The target is a HigA-family addiction module antidote protein from Enterobacterales, or possibly one domain of it. The nanobody sits on a largely helical surface where hydrophobic side chains lie among glutamates and short loops.

Target sequence: MSTEKSEPTTVGEMLNEEFLIPLNISPNELAALMGTSHERIRLIIENGQRLTPEEAMLFSEIFSTDVLFWTRLQKIHDAWASK

Starting nanobody: QVQLQESGGGLVQAGGSLRLSCAASGSTETLPREGWYRQAPGKEREFVATIYNSGRTNYADSVKGRFTISRDNAKNTVYLQMNSLKPEDTAVYYCAVIGSEGGRPGNNWRYWGQGTQVTVSS

Modelled complex:
């Protein structure tokens, strides 16, 4: 009946597949760049946890993305998940 | 394109100090961050220190309290002051900057310098 939309990319998937792997950045290096723990990075990547506003800003600085790129990605996934 | 030139490496005794410089040229755009990485023989390149356009800094745990990154915007130069050097700090040190090409996924890239050798003797 309705057109099923596939699950949108999570922030963790985008981070890992499109930034960390291609740039050869380890989770440990990312934690150091952010000033946070390796465990926090694992929760984002493996458990799909949401970014805080401060973390989204850091991602934009680290990866030279638009300042809203990460928050928009989160909102798209949230909208899909809430249906 | 950005061109980077590192300088200041050399041979130093353990406990000594060195100051590395990274001069950037060929860029007219604001760069979001600059940093130092190092690679020891037989090891992968590892993060050392970064300074963001905001002035925020972060360091690898192995160098905290001993190394200080700073920037002189008038000279378009980033420095790494390395104190209390240890033989384990022996490596080729690389400067890196991230160029901004509109902030799109897949356009995120790093420019690397040629590297400068730091050798710390025991």
């Amino acid at each position: 009946m309705s057109t099923e939309k596939s699950e949108p990319t999570t922030v963790g998937e985008m981070l890992n597949e499109e930034f960390l792997i291609p740039l050869n950045i380890s989770p440990n290096e990312l934690a150091a760049l952010m000033g946070t723990s390796h465990e926090r990075i694992r929760l984002i990547i493996e458990n799909g946890q949401r970014l805080t506003p401060e973390e989204a800003m850091l991602f934009s600085e680290i990866f030279s993305t638009d300042v809203l790129f990460w928050t928009r990605l989160q909102k798209i996934h949230d909208a899909w998940a809430s249906k | 394109q950005v061109q980077l030139q590192e300088s200041g490496g050399g041979l130093v005794q353990a406990g000594g100090s060195l100051r590395l410089s990274c001069a950037a040229s060929g860029s007219t755009e604001t760069l979001p961050r600059e940093g130092w990485y190092r690679q020891a023989p037989g090891k992968e390149r590892e993060f050392v220190a970064t300074i963001y356009n905001s002035g925020r800094t972060n360091y690898a745990d192995s160098v905290k309290g001993r190394f200080t990154i700073s920037r002189d915007n008038a000279k378009n130069t980033v420095y790494l002051q390395m104190n209390s050097l240890k033989p384990e700090d022996t490596a080729v040190y690389y400067c890196a900057v991230i160029g901004s090409e509109g902030g799109r996924p897949g356009n995120n890239w790093r420019y690397w310098g040629q590297g400068t050798q730091v050798t710390v003797s025991s």

Numbering runs sequentially along each chain, not by an antibody scheme. Every structure and outcome here is computed, and none is measured. Each round alters the parent, the best nanobody so far.

## Round 1: Arg110

With phenylalanine in place of Arg110 in CDR3, predicted binding is weaker. The arginine forms a salt bridge with target Glu29, packs against Ile25 and hydrogen-bonds to the Leu23 backbone. Phenylalanine can supply neither polar interaction, which may be why the variant has no reliable pose.

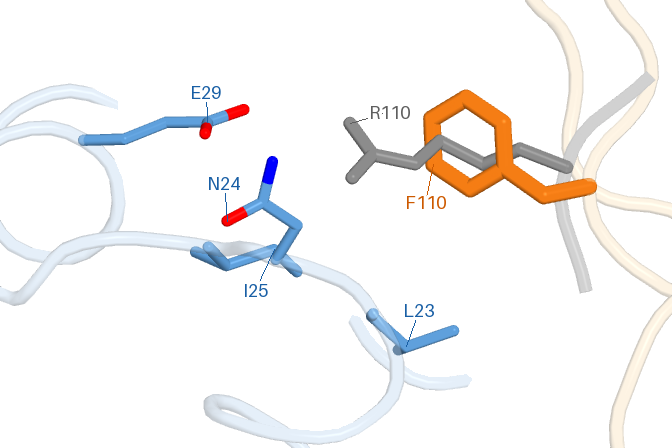
Phenylalanine replacing Arg110, overlaid on the parent's pose near target Leu23, Ile25 and Glu29, with the old side chain gray, the new orange and target residues blue. Only one of the repeated predictions is pictured each time, with dashes for its possible hydrogen bonds; the description keeps to bonds found in a majority of the models.

## Round 2: Tyr52 and Asn58

Lysine in place of Tyr52 and aspartate in place of Asn58, both in CDR2, come out behind in the prediction. Both original residues hydrogen-bond to the backbone of target Leu33, and the tyrosine lies against Glu61 and Ile62. The variant cannot be placed confidently; new charges may suit this partly hydrophobic patch poorly.

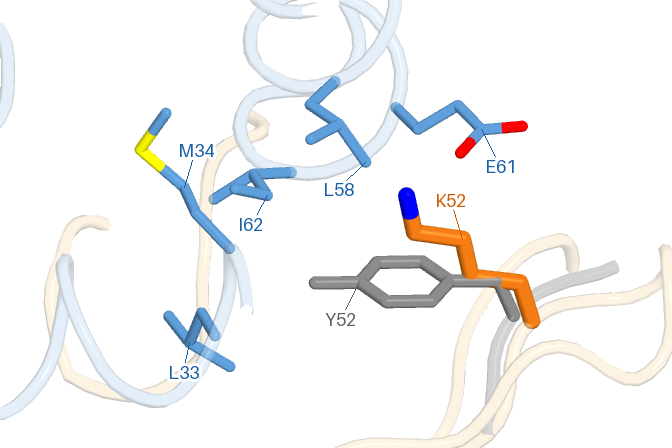
Lysine replacing Tyr52, overlaid on the parent's pose near target Leu33, Glu61 and Ile62.

## Round 3: Arg33 and Tyr52

Tryptophan in place of Arg33 in CDR1, with phenylalanine in place of Tyr52, brings a predicted gain. Tryptophan keeps the arginine's packing on target Leu33 and Ile62 and its hydrogen bond to the Ile62 backbone. Phenylalanine gives up the tyrosine's hydrogen bond but still covers Glu61 and Ile62. The binder's Ile98 also picks up target Leu23 and Ile25. Better hydrophobic burial is plausible, though neither change is isolated. Both are carried forward.

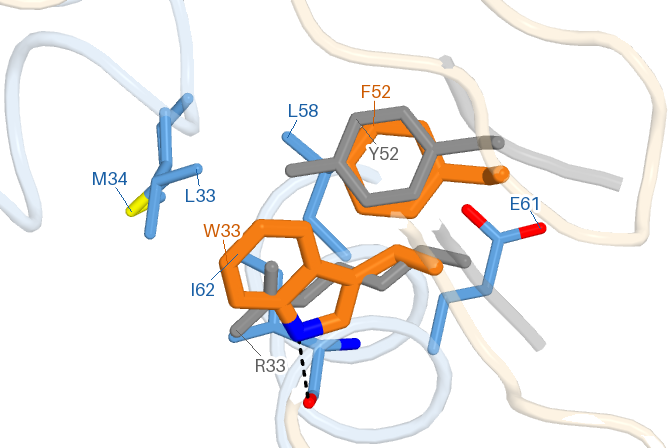
Tryptophan replacing Arg33 and phenylalanine replacing Tyr52, near target Leu33, Glu61 and Ile62.

## Round 4: Asn108 and Arg110

The modelled interaction gets much weaker with arginine in place of Asn108 and phenylalanine in place of Arg110. In CDR3, Asn108 rests on target Phe19, Leu23 and Phe63 and hydrogen-bonds to the Phe63 backbone. No dependable pose emerges, perhaps because charge enters that hydrophobic cluster just as the bridge to Glu29 is removed.

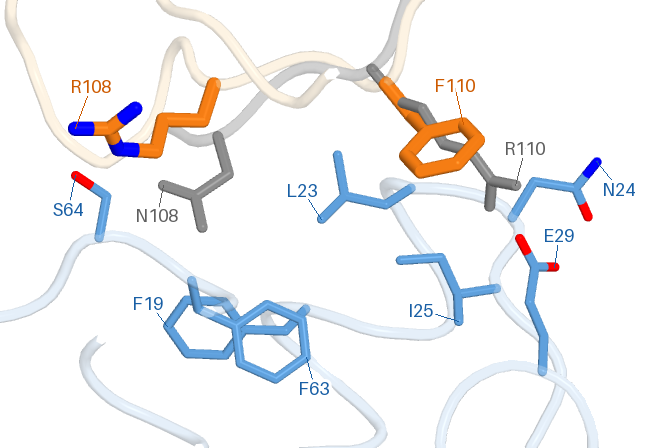
Arginine replacing Asn108 and phenylalanine replacing Arg110, overlaid on the parent's pose near target Phe19, Leu23, Glu29 and Phe63.

## Round 5: Pro32

Asparagine in place of Pro32 in CDR1 gives a predicted loss. The proline packs against target Ser64, while the variant's pose is too uncertain to explain the result. The parent stays.

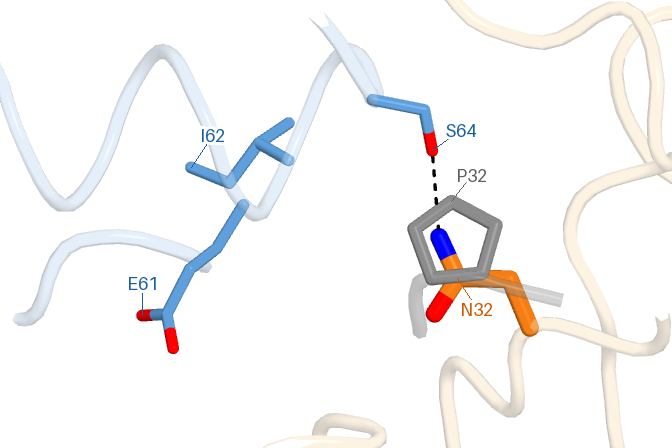
Asparagine replacing Pro32, near target Glu61, Ile62 and Ser64.

## Round 6: Trp109

Lysine in place of Trp109 in CDR3 comes out ahead in the prediction and joins the parent. Either residue only grazes target Leu23, so local contacts offer no explanation. Elsewhere, the binder's Pro32 shifts from target Ser64 to Glu61, Trp33 gains a hydrogen bond to the Glu61 backbone, and Phe52 reaches target Leu58. The effect may be indirect.

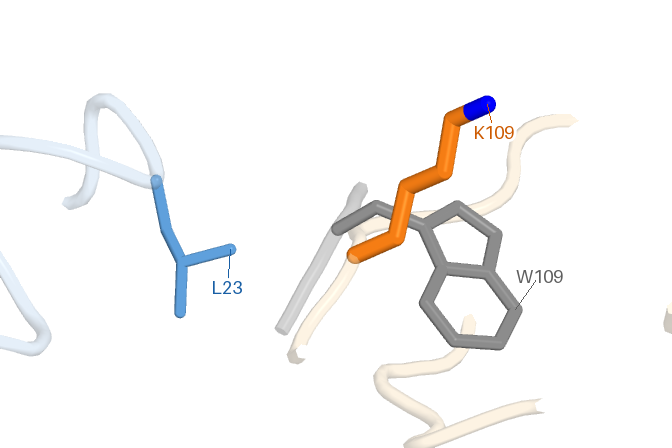
Lysine replacing Trp109, near target Leu23.

## Round 7: Ser100 and Arg110

Valine in place of Ser100 and aspartate in place of Arg110, both in CDR3, produce a large predicted loss. The serine hardly meets target Ser64, whereas the arginine pairs with Glu29. Aspartate would put like charges together, a likely reason that no convincing pose is found, although valine may contribute.

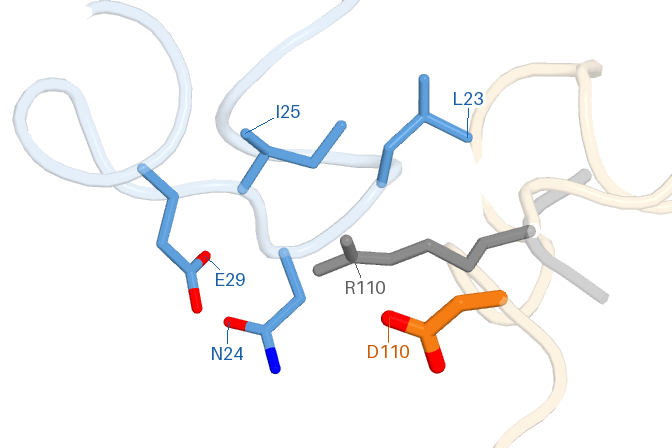
Aspartate replacing Arg110, near target Ile25 and Glu29.

## Round 8: Trp33 and Asn58

Predicted binding is weaker with alanine in place of Trp33 and glutamate in place of Asn58. Alanine loses the ring's packing on target Leu33 and Ile62 and the hydrogen bonds to the Glu61 and Ile62 backbone. Glutamate, unable to donate the asparagine's hydrogen bond to the Leu33 backbone, merely skims that stretch. Either loss could account for the outcome.

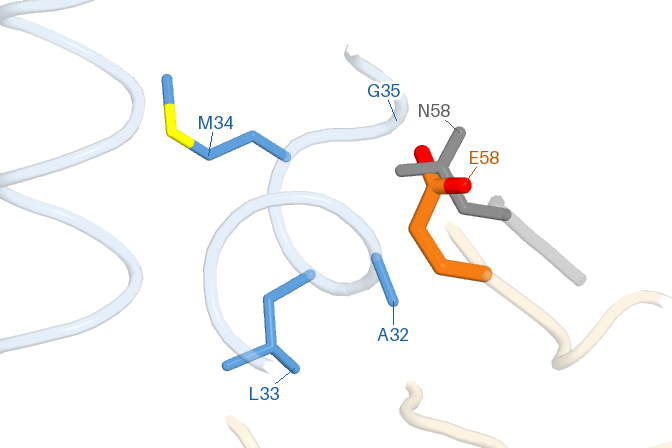
Glutamate replacing Asn58, near target Ala32, Leu33, Met34 and Gly35.

## Round 9: Pro32 and Thr50

With asparagine in place of Pro32 and valine in place of Thr50 in CDR2, the modelled interaction gets stronger, and both are kept. Asparagine retains the proline's packing on target Glu61 and adds a hydrogen bond to its backbone, while the binder's Trp33 loses its own. Valine meets target Leu33 as threonine did, but without a hydroxyl to bury. Since asparagine alone lost in round 5, valine or the intervening Lys109 may make the difference.

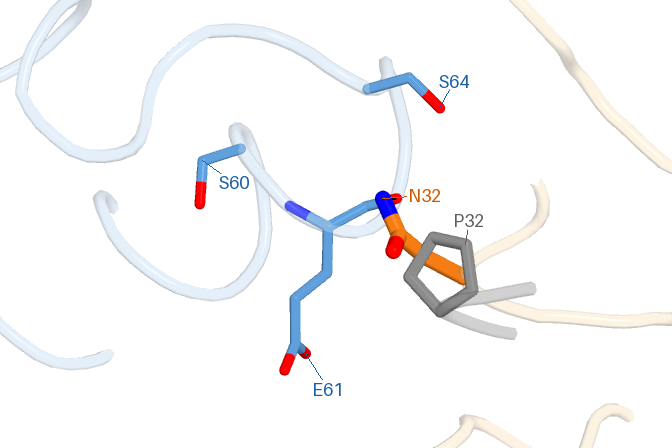
Asparagine replacing Pro32, near target Ser60, Glu61 and Ser64.

## Round 10: Arg56

Tyrosine in place of Arg56 in CDR2 comes out behind in the prediction. Arginine forms a salt bridge with target Glu54 and packs on target Leu58. Tyrosine does neither and only brushes target Leu33, Met34 and Gly35, suggesting that this position needs reach and positive charge.

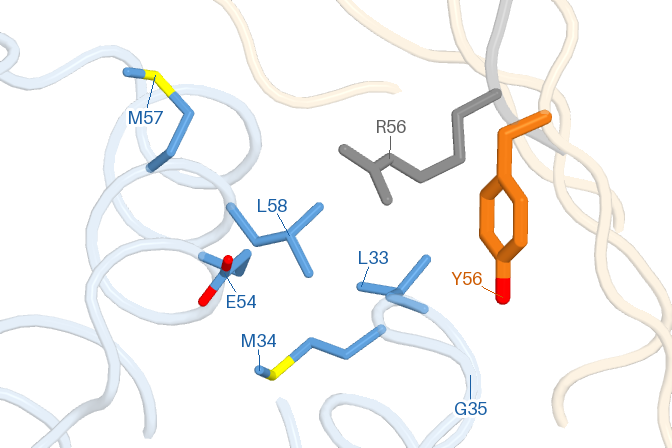
Tyrosine replacing Arg56, near target Leu33, Met34, Glu54 and Leu58.

## Round 11: Val50 and Arg56

Leucine in place of Val50, with isoleucine in place of Arg56, makes predicted binding much weaker. Leucine still packs on target Leu33, but isoleucine holds no lasting contact, and the binder's Ile98 leaves target Leu23 and Phe63. The missing Glu54 bridge probably matters, and the bulkier leucine may add to the cost.

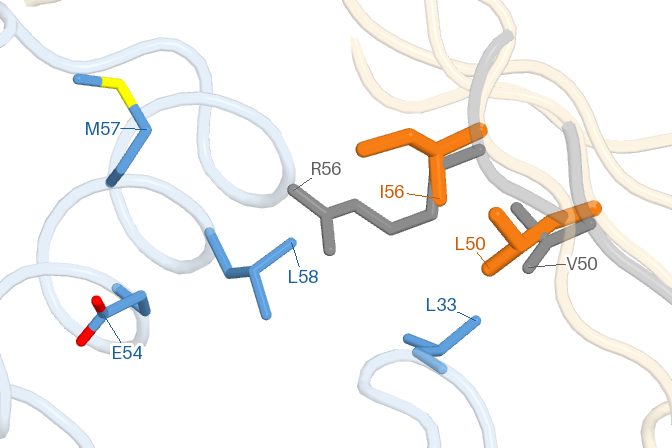
Leucine replacing Val50 and isoleucine replacing Arg56, near target Leu33, Glu54 and Leu58.

## Round 12: Ile98 and Ser100

A predicted loss follows from threonine in place of Ile98 and valine in place of Ser100, both in CDR3. Isoleucine packs against target Leu23 and Phe63, while the smaller, more polar threonine makes no persistent contact. Valine sits more firmly on target Ser64 than serine did, apparently without compensating.

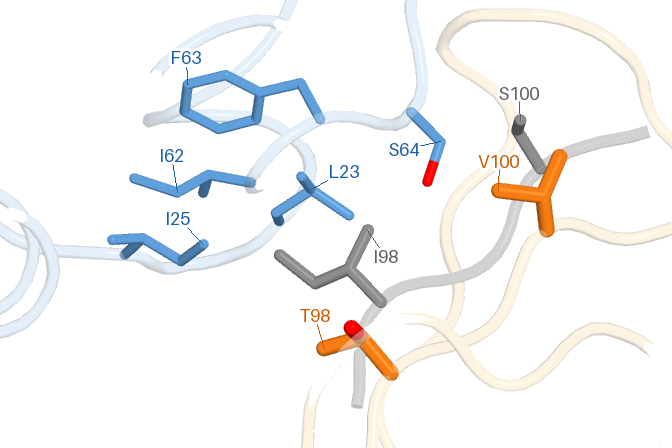
Threonine replacing Ile98 and valine replacing Ser100, near target Leu23, Phe63 and Ser64.

## Round 13: Asn58

The modelled interaction gets weaker with alanine in place of Asn58. The hydrogen bond to the backbone of target Leu33 disappears, leaving only glancing contact. The binder's Arg56 takes up that backbone bond and swaps its salt bridge from target Glu54 to Glu61. This single change suggests that the amide helps hold CDR2 in position.

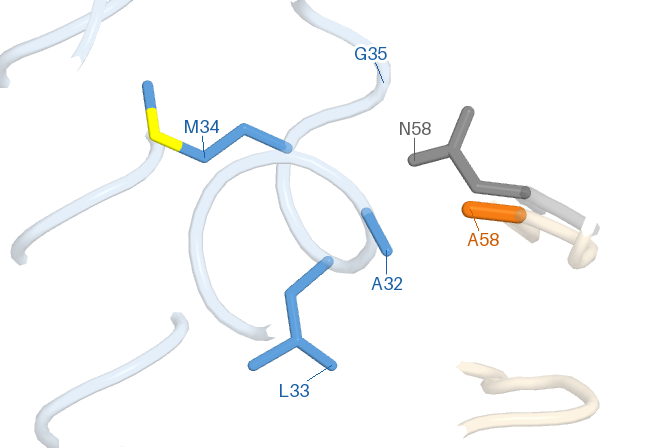
Alanine replacing Asn58, near target Ala32, Leu33, Met34 and Gly35.

## Round 14: Arg56 and Ser100

Tyrosine in place of Arg56 and threonine in place of Ser100 come out behind in the prediction. Tyrosine again forfeits the contacts with target Glu54 and Leu58. Threonine loses the serine's faint touch on target Ser64 and appears to offer nothing in return.

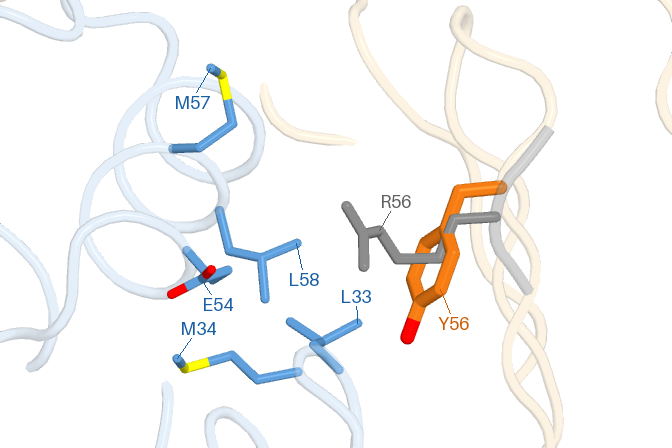
Tyrosine replacing Arg56, near target Leu33, Met34, Glu54 and Leu58.

## Round 15: Arg56 and Arg110

With glutamine in place of Arg56 and glycine in place of Arg110, the predicted loss is large. The arginines bridge to target Glu54 and Glu29, respectively. Removing both charges probably explains why the model settles on no trustworthy pose.

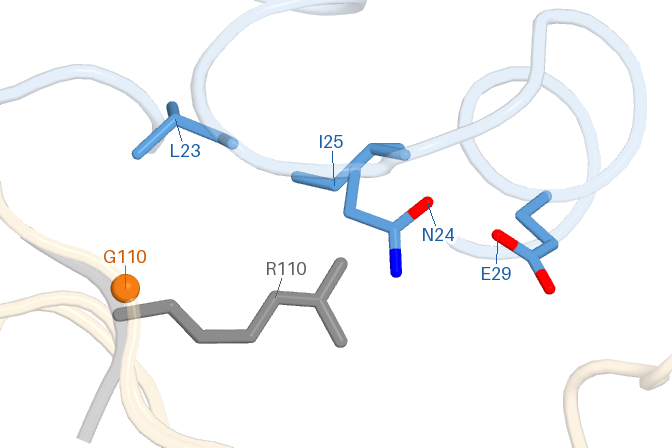
Glycine replacing Arg110, near target Ile25 and Glu29.

## Round 16: Glu34 and Asn108

Threonine in place of Glu34 in CDR1 and leucine in place of Asn108 make predicted binding stronger, and both are kept. Leucine trades the asparagine's hydrogen bond to the target Phe63 backbone for packing on that residue, and retains Phe19 and Leu23. The binder's Ile98 loses its contacts there. Leucine seems suited to this cluster, but threonine cannot be discounted, even though neither it nor the glutamate steadily touches the target.

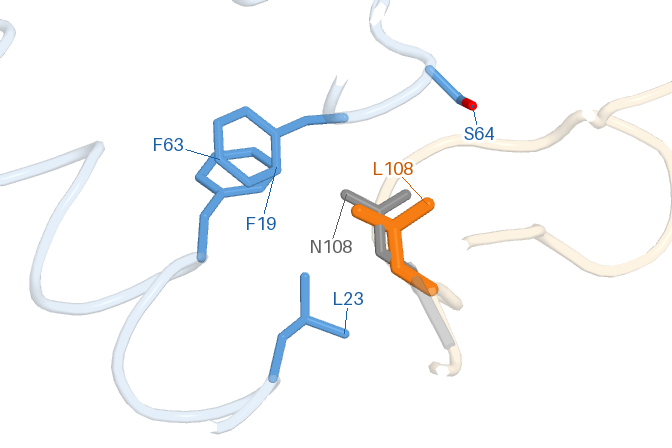
Leucine replacing Asn108, near target Phe19, Leu23 and Phe63.

## What the target wants

The best design overall comes from round 16 and carries Asn32, Trp33, Thr34, Val50, Phe52, Leu108 and Lys109. It comes out far ahead of the start in the prediction, with a confidently modelled interface.

Final nanobody: QVQLQESGGGLVQAGGSLRLSCAASGSTETLNWTGWYRQAPGKEREFVAVIFNSGRTNYADSVKGRFTISRDNAKNTVYLQMNSLKPEDTAVYYCAVIGSEGGRPGNLKRYWGQGTQVTVSS

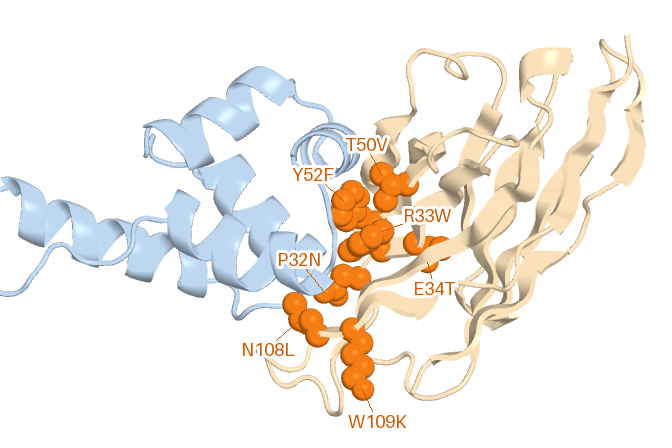
The final complex, with the target pale blue, the binder pale orange and side chains that differ from the start as orange spheres.

The predictions favor hydrophobic cover for two patches. The binder's Trp33, Val50, Phe52 and framework Phe47 gather around target Leu33 and Ile62, while its Leu108 meets target Phe19, Leu23 and Phe63. The newcomers among these arrived in paired changes, so their individual worth is uncertain.

Around those patches, the predictions favor arginines at binder positions 56 and 110, facing target Glu54 and Glu29, with framework Tyr37 also hydrogen-bonding to Glu29. An amide at binder position 58 suits the backbone of target Leu33. Another at binder position 32 engages target Glu61 and Ser64, though its benefit seems to depend on context.

They argue against replacing either arginine or Asn58. With less certainty, they also disfavor shrinking Trp33 or Ile98, and placing charge at binder positions 52 or 108.